The target is a bacterial transcriptional regulator of the Rrf2 family. Its binding site is formed by several helices and adjoining loops, where aromatic and aliphatic side chains lie among charged ones. The starting design is a 78-residue minibinder with three helices.

Target sequence: MKVRRESKYGLLGLIFLAQQAPGRVVGLKEIAARQGLPEHFLAKIFPKFVRYRLVRAYRGATRGYALARAPEHIKLREILEAIEGPEVTNQCFFWGSECDVTNPCPVHCRWREIRPWITDILERTTLQELILKQLMVNEVTGKERGPADSPAAPARIGEQASGSP

Starting binder sequence: MDKEFLKLAKQFYKVDFMIDRLKSSKNFNYIKDIDLLIERFKLQKMMKKYRKKHPDISKEEIIEIFDKAYEEAKKEMQ

Here is the predicted structure of the unmutated complex.
């Protein structure tokens, strides 16, 4: 049995996109190259981010994605729900509605113990906080700070992917 | 006892124990530790799917499997 890593890669790709200049359109090939991520996994995940209104898709000469909302307004719960579906908010997975203190599933007590902590993280953590935490990790690990953020590729708006704020 | 379900349940408990340690430490590293949350959710999904595919496994058997998985995971996580 193998747990897929697609979800982590999607999260990292979204963090990279959110670090770009507001409204910058970035192709998946660039995201994959800059983050060292498999492009085919990003291609599976980013359409889900469009569906959940986390990013906007652009076609034509400037094909790619741009962040749809400010990072401080995107909760971790929204990101994980886009990637993993409603399971991140599913409170009981064995007995369903039959699970309670008198008929607990095997994991009921443990889930009840950790659920408030997990729920708080999912609701309190924003994409902006993930960006800040990633930057702190890079500084602590001594990772080289690259040159100033890459200049945004010129947006070539041949399609009405309205970049209006 | 269903060996595949036991393997899944044991892996689930190992991840759950790591999450407990993070909760106690109050030292959450969002990039690395989110991977643990994602893994937990994926394991829940896999076990749900497995149970649907094997309706012959009774609730009593599931409880026994999970009790054994808990003890084995606990020993292995020393």
């Amino acid at each position: 049995m193998k747990v897929r890593r697609e979800s982590k890669y999607g999260l990292l790709g979204l963090i990279f996109l959110a670090q770009q200049a507001p409204g910058r359109v970035v192709g998946l090939k660039e995201i994959a190259a800059r983050q060292g991520l498999p492009e085919h996994f990003l291609a599976k995940i980013f359409p889900k981010f469009v569906r959940y209104r986390l990013v906007r898709a652009y076609r034509g000469a400037t094909r790619g994605y741009a962040l749809a909302r400010a990072p401080e307004h995107i909760k971790l719960r929204e990101i994980l729900e886009a990637i993993e579906g409603p399971e991140v908010t599913n409170q009981c997975f064995f007995w369903g509605s039959e699970c309670d203190v008198t008929n607990p599933c095997p994991v009921h007590c443990r889930w009840r113990e950790i659920r408030p902590w997990i729920t708080d993280i999912l609701e309190r953590t924003t994409l902006q906080e993930l960006i800040l935490k990633q930057l702190m990790v890079n500084e602590v690990t001594g990772k080289e700070r690259g040159p100033a953020d890459s200049p945004a590729a010129p947006a070539r708006i041949g399609e009405q992917a309205s970049g209006s704020p | 006892m269903d060996k595949e379900f036991l393997k899944l349940a044991k892996q689930f408990y190992k991840v759950d124990f790591m999450i407990d340690r993070l909760k106690s430490s109050k030292n959450f590293n969002y990039i690395k530790d989110i991977d643990l949350l994602i893994e937990r959710f994926k394991l829940q999904k896999m076990m749900k799917k497995y149970r649907k595919k094997h309706p012959d496994i009774s609730k009593e058997e599931i409880i026994e499997i999970f009790d054994k998985a808990y003890e084995e995971a606990k020993k292995e996580m020393q």

Every structure and binding effect described here is computed, not measured. Each step alters the baseline, meaning the best design so far, and all changes are made to the binder.

## Step 1: L37I

L37, in the binder's second helix, rests against target I118. L37I yields a binder predicted to grip the target about as firmly as the baseline. Isoleucine keeps the same contact, suggesting that either branching pattern fits here. The change is not kept.

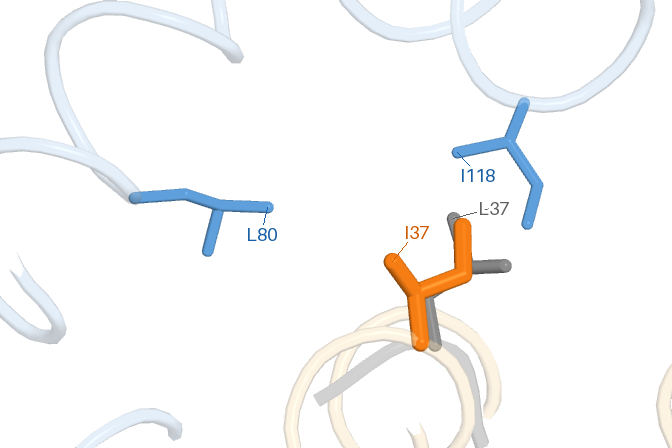
L37I beside target L80 and I118, with the old side chain gray, the new one orange and target residues blue. Each close-up shows one of several predicted models, with close polar atoms joined by dashes; the text goes by what most predictions agree on, which may be fewer bonds.

## Step 2: L43K and R51S

In helix 2, L43 touches target M1, while R51 lies against target F94 and W95 and hydrogen-bonds to the F94 backbone. Carrying L43K and R51S, the binder forms an interaction whose computed strength roughly matches the baseline's.

K43 finds no lasting partner, and S51 retains only the packing against target F94. The lost contacts seem to contribute little in this setting. The baseline stands.

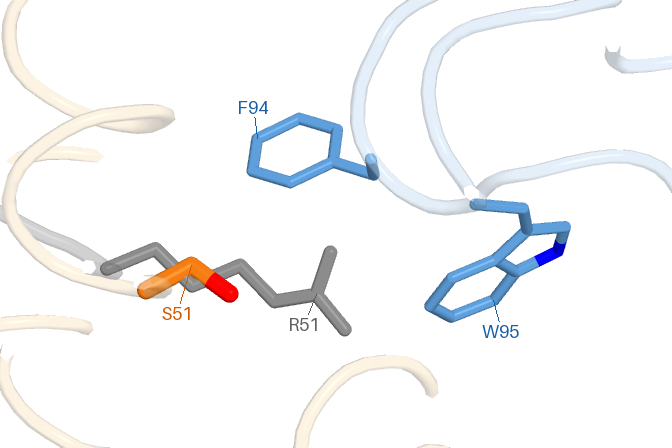
R51S with target F94 and W95.

## Step 3: L8W and Y70I

L8 in helix 1 only grazes target M1, as Y70 in helix 3 does target R110. Grafting L8W and Y70I onto the baseline leaves its predicted grip essentially unchanged.

W8 makes no consistent contact, and I70 just brushes target P106. Elsewhere, binder D16 trades its salt bridge to target R110 for packing against R110 and I114, while binder F5 and M47 leave target F94. These gains and losses may offset each other. Neither change is kept.

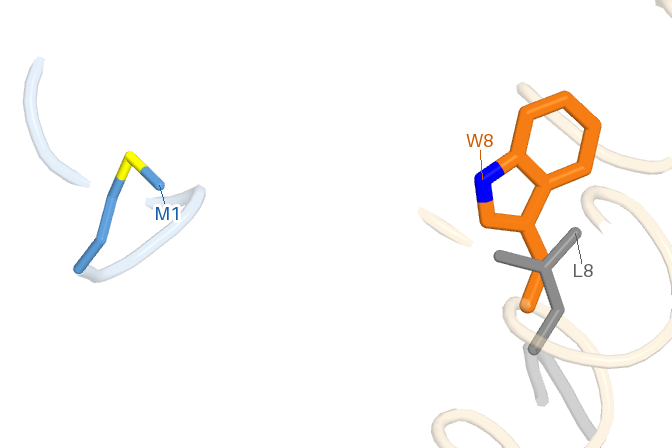
L8W near target M1.

## Step 4: L8I

L8, with its marginal contact to target M1, now changes alone. In mutant L8I, predicted binding is diminished.

I8 does not engage the target, and the binder shifts its position. Helix 1 gains contacts with target W111 but loses packing against target F94, a salt bridge to R110 and a hydrogen bond to E113. Since tryptophan is tolerated in step 3, bulk is an unlikely cause; the β-branched isoleucine may instead disturb how the helix sits. L8 stays.

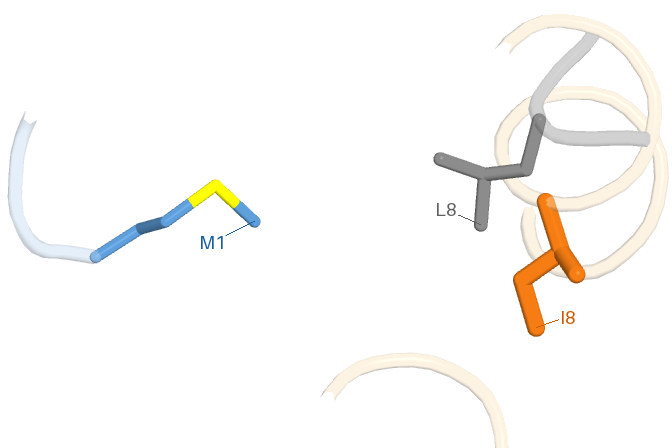
L8I near target M1.

## Step 5: F28L

F28, in the loop after helix 1, lies against target W117 and I121. F28L yields a binder expected to hold the target about as firmly as the baseline.

Leucine gives up target W117, keeps I121 and adds a backbone hydrogen bond with K133, while binder I34 reaches target L130. An aromatic ring appears dispensable here, but the baseline retains F28.

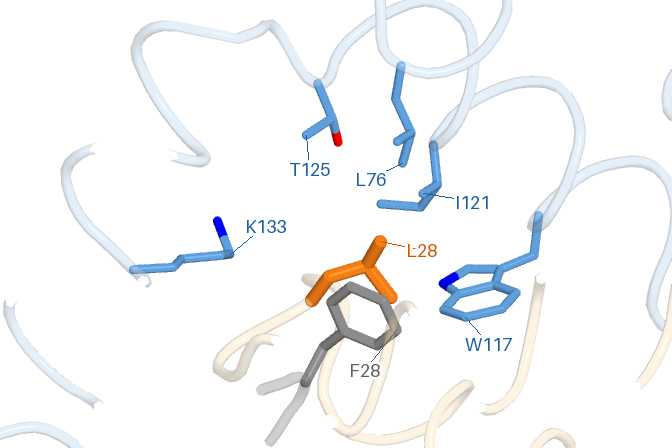
F28L among target L76, W117, I121, T125 and K133.

## Step 6: K42E and Q44E

In helix 2, K42 touches target V3 and the similarly charged R4, hydrogen-bonds to S7 and forms a salt bridge with E84. Binder Q44 touches target F93. With K42E and Q44E, the modelled interaction is about as strong as the baseline's.

E42 still contacts target V3 and E84, though it now faces a like charge in E84, and E44 remains on target F93. With both charges nearby on the target, position 42 may simply exchange one repulsion for another. Both changes are set aside.

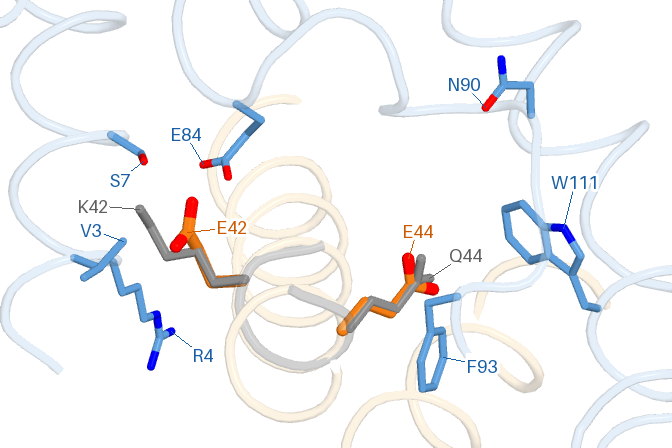
K42E and Q44E with target residues including V3, R4, S7, E84 and F93.

## Step 7: F12N and E39L

F12 in helix 1 sits against target F93 and V107, and E39 in helix 2 skims target V3. Introducing F12N and E39L leaves the baseline's computed grip much the same.

N12 hardly reaches target V107, whereas L39 settles against V3. Binder Y13 gains a hydrogen bond to the target P106 backbone, and binder D16 loses its salt bridge. Compensation is plausible, so the result does not show that F12 is unimportant. The starting design remains the baseline.

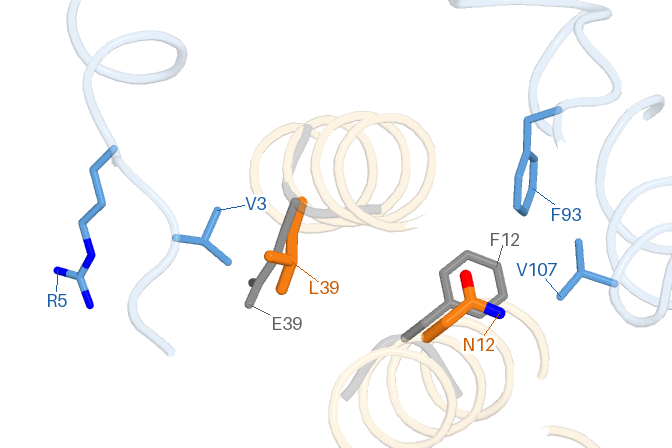
E39L and F12N with target V3, R5, F93 and V107.

## Step 8: D16F

D16 in helix 1 forms a salt bridge with target R110. In mutant D16F, predicted binding is enhanced.

The phenyl ring lies against target R110, W111 and I114, and binder F12, Y13 and D20 gain packing nearby, although D20 loses its own salt bridge and binder K23 a hydrogen bond. Exposed ion pairs compete with water and often contribute little, so covering this largely nonpolar patch is probably worth more. D16F enters the baseline.

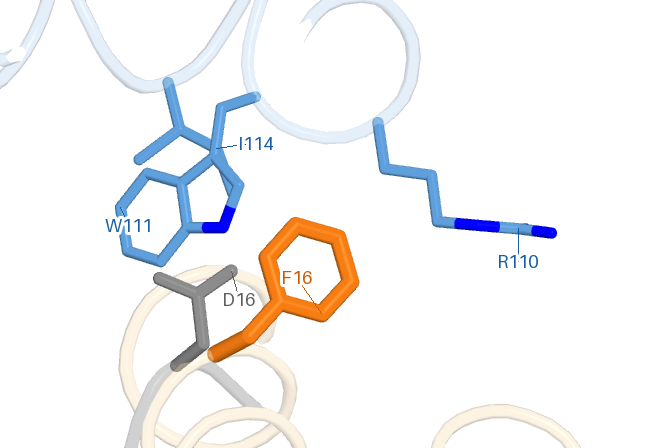
D16F with target R110, W111 and I114.

## Step 9: K42Q and I63H

K42 touches target V3 and pairs with E84, but sits near the positive R4. In helix 3, I63 makes only glancing contact with target W95 and P106. Together, K42Q and I63H yield a binder predicted to grip more firmly than the baseline.

Q42 hydrogen-bonds to target S7, E84 and the R4 backbone. H63 rests on target P106 and hydrogen-bonds to the P104 backbone. Neutral glutamine plausibly avoids the repulsion that both lysine and glutamate meet, though the histidine could equally account for the gain. Both changes are carried forward.

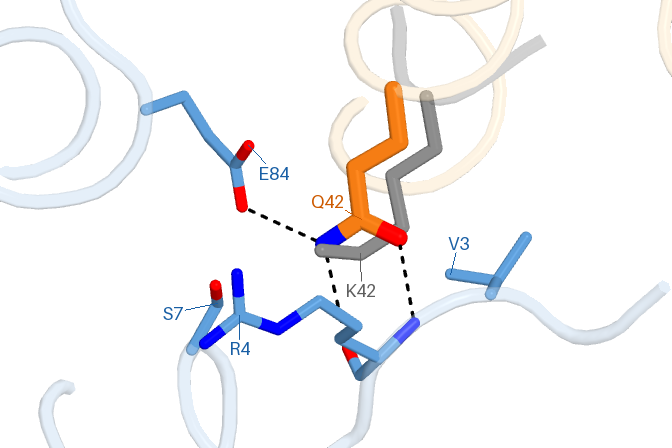
K42Q with target V3, R4, S7 and E84.

## Step 10: D33L, D35M and R40M

Along helix 2, D33 has no stable target partner, D35 forms a salt bridge with target K8, and R40 lies against target Q91, F93 and W111. Carrying D33L, D35M and R40M, the binder forms a stronger predicted interaction than the baseline does.

L33 meets target W117 and I121, M35 lies along target K8 and L11, and M40 keeps target F93 and W111. The binder resettles, bringing its I31 onto target I15 and L130 while helix 1 loses some contact with target W111 and W117. A broader hydrophobic face is the likely benefit, but no single change can be credited. All three join the baseline.

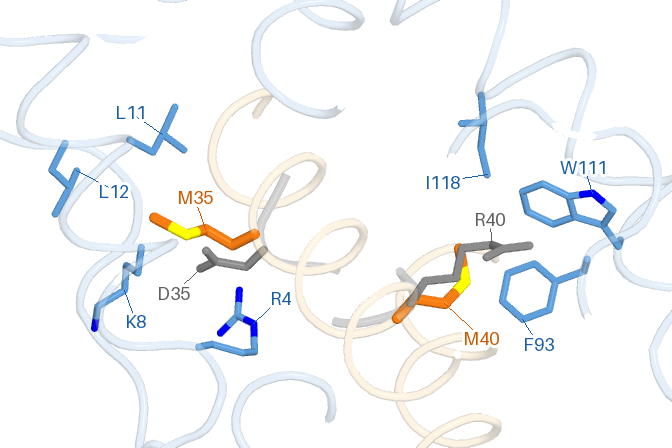
R40M and D35M with target residues including K8, L11, F93 and W111.

## Step 11: Y30L and I31E

At the start of helix 2, Y30 touches target I121, T125 and K133, and I31 touches target I15, L130 and Q134. Grafting Y30L and I31E onto the baseline leaves its expected grip about the same.

L30 contacts target L130 and K133, while E31 moves to target L135. This end of the helix seems able to find alternative partners. Neither change is adopted.

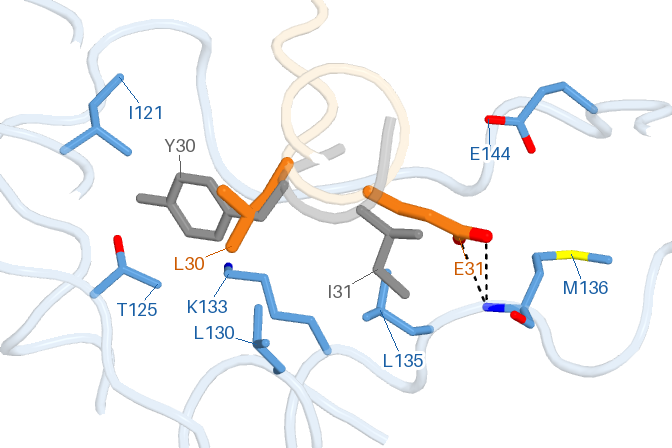
Y30L and I31E with target residues including I121, T125, L130, K133 and L135.

## Step 12: M18R, L33Y and K45E

M18 in helix 1 has no regular target contact. In helix 2, L33 lies against target W117 and I121, and K45 holds target E84 through a salt bridge and a hydrogen bond to its backbone. In the mutant combining M18R, L33Y and K45E, predicted binding is greatly diminished.

R18 stays clear of the target, and Y33 keeps leucine's partners while adding a hydrogen bond to the target I118 backbone. E45 loses target E84 entirely. Charge reversal beside that glutamate is a plausible cause, but crowding by tyrosine or an effect of R18 on the binder's fold cannot be excluded. The changes are discarded.

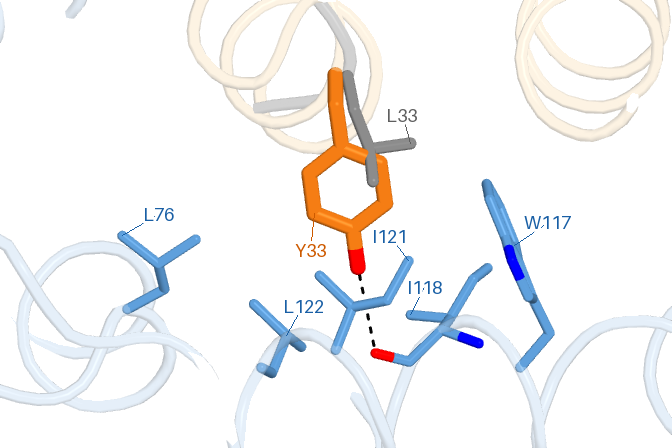
L33Y among target L76, W117, I118, I121 and L122.

## Step 13: K14R, S25V and N27R

K14 in helix 1, and S25 and N27 in the following loop, make no persistent contact with the target. K14R, S25V and N27R yield a binder with about the same computed grip as the baseline.

The replacements also remain unengaged, which probably explains why they matter so little. The baseline is retained.

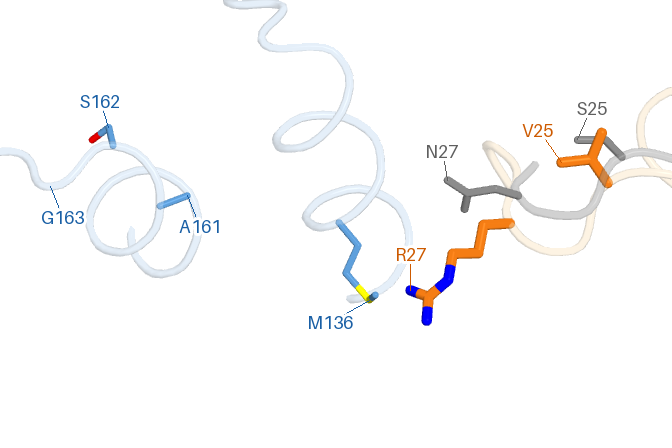
N27R and S25V with target M136, A161, S162 and G163.

## Step 14: Q11W, M35D and I38Y

Q11 in helix 1 now lacks a target partner. In helix 2, M35 touches target K8 and L11, and I38 fits against target S7, I83 and E84. Carrying Q11W, M35D and I38Y, the binder forms a weaker modelled interaction than the baseline does.

W11 reaches target M1. D35 forms a salt bridge with target R5 but leaves L11, and Y38 exchanges target I83 for R4 and E6. Binder I31 also loses target I15 and L130. Reduced hydrophobic packing may outweigh the new contacts, although the three effects cannot be separated. None of the changes is kept.

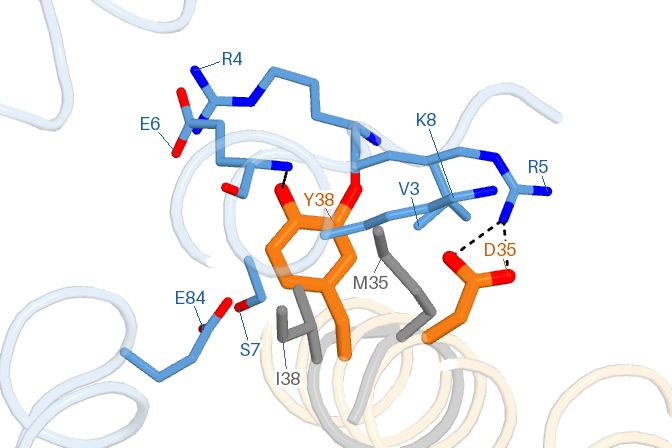
I38Y and M35D with target residues including R4, R5, E6, S7, K8 and E84.

## Step 15: Y13E

Y13 in helix 1 lies against target V107 and R110 and hydrogen-bonds to the latter. Placing Y13E on the baseline leaves its predicted grip essentially unchanged.

E13 forms a salt bridge with target R110, and binder F16 regains target W111. These contacts apparently make up for the lost ring without surpassing it, and Y13 stays.

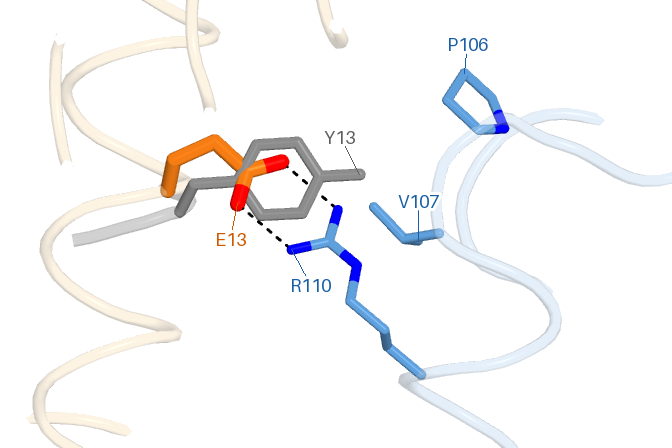
Y13E with target P106, V107 and R110.

## The resulting design

The best design is the baseline established in step 10, which carries D16F, D33L, D35M, R40M, K42Q and I63H. Its predicted binding is far better than that of the starting design, and its interface is modelled with confidence.

Final binder sequence: MDKEFLKLAKQFYKVFFMIDRLKSSKNFNYIKLIMLLIEMFQLQKMMKKYRKKHPDISKEEIHEIFDKAYEEAKKEMQ

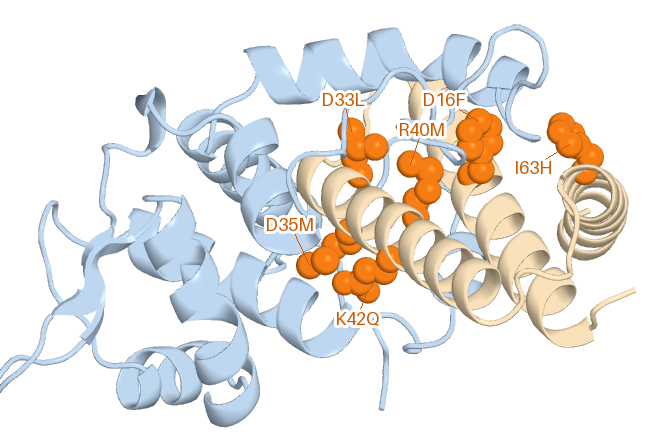
The final complex, with the target pale blue, the binder pale orange and side chains that differ from the start as orange spheres.

The predictions favor a broad hydrophobic face on the binder. The clearest single lesson is at position 16, where phenylalanine against target R110 and I114 does better than a salt-bridging aspartate. On helix 2, leucine at 33 and methionines at 35 and 40 are favored as a group, extending the surface formed by binder I34, L37, I38 and F41. Binder F12, M47, I62 and F66 cover the target loop running from F93 to V107.

The favored polar residues have specific partners, although each is tested only in combination. Neutral glutamine at 42 sits between target R4 and E84, lysine at 45 pairs with target E84, and histidine at 63 bonds to the target P104 backbone. Binder positions 13, 28, 30, 31 and 37 accept the alternatives tried without predicted gain.

The predictions argue against isoleucine at binder position 8 and, less certainly because the changes come in groups, against an acidic residue at 35 or 45 and tyrosine at 33 or 38. Overall, they favor covering the target's nonpolar patches while preserving the polar contacts around its E84.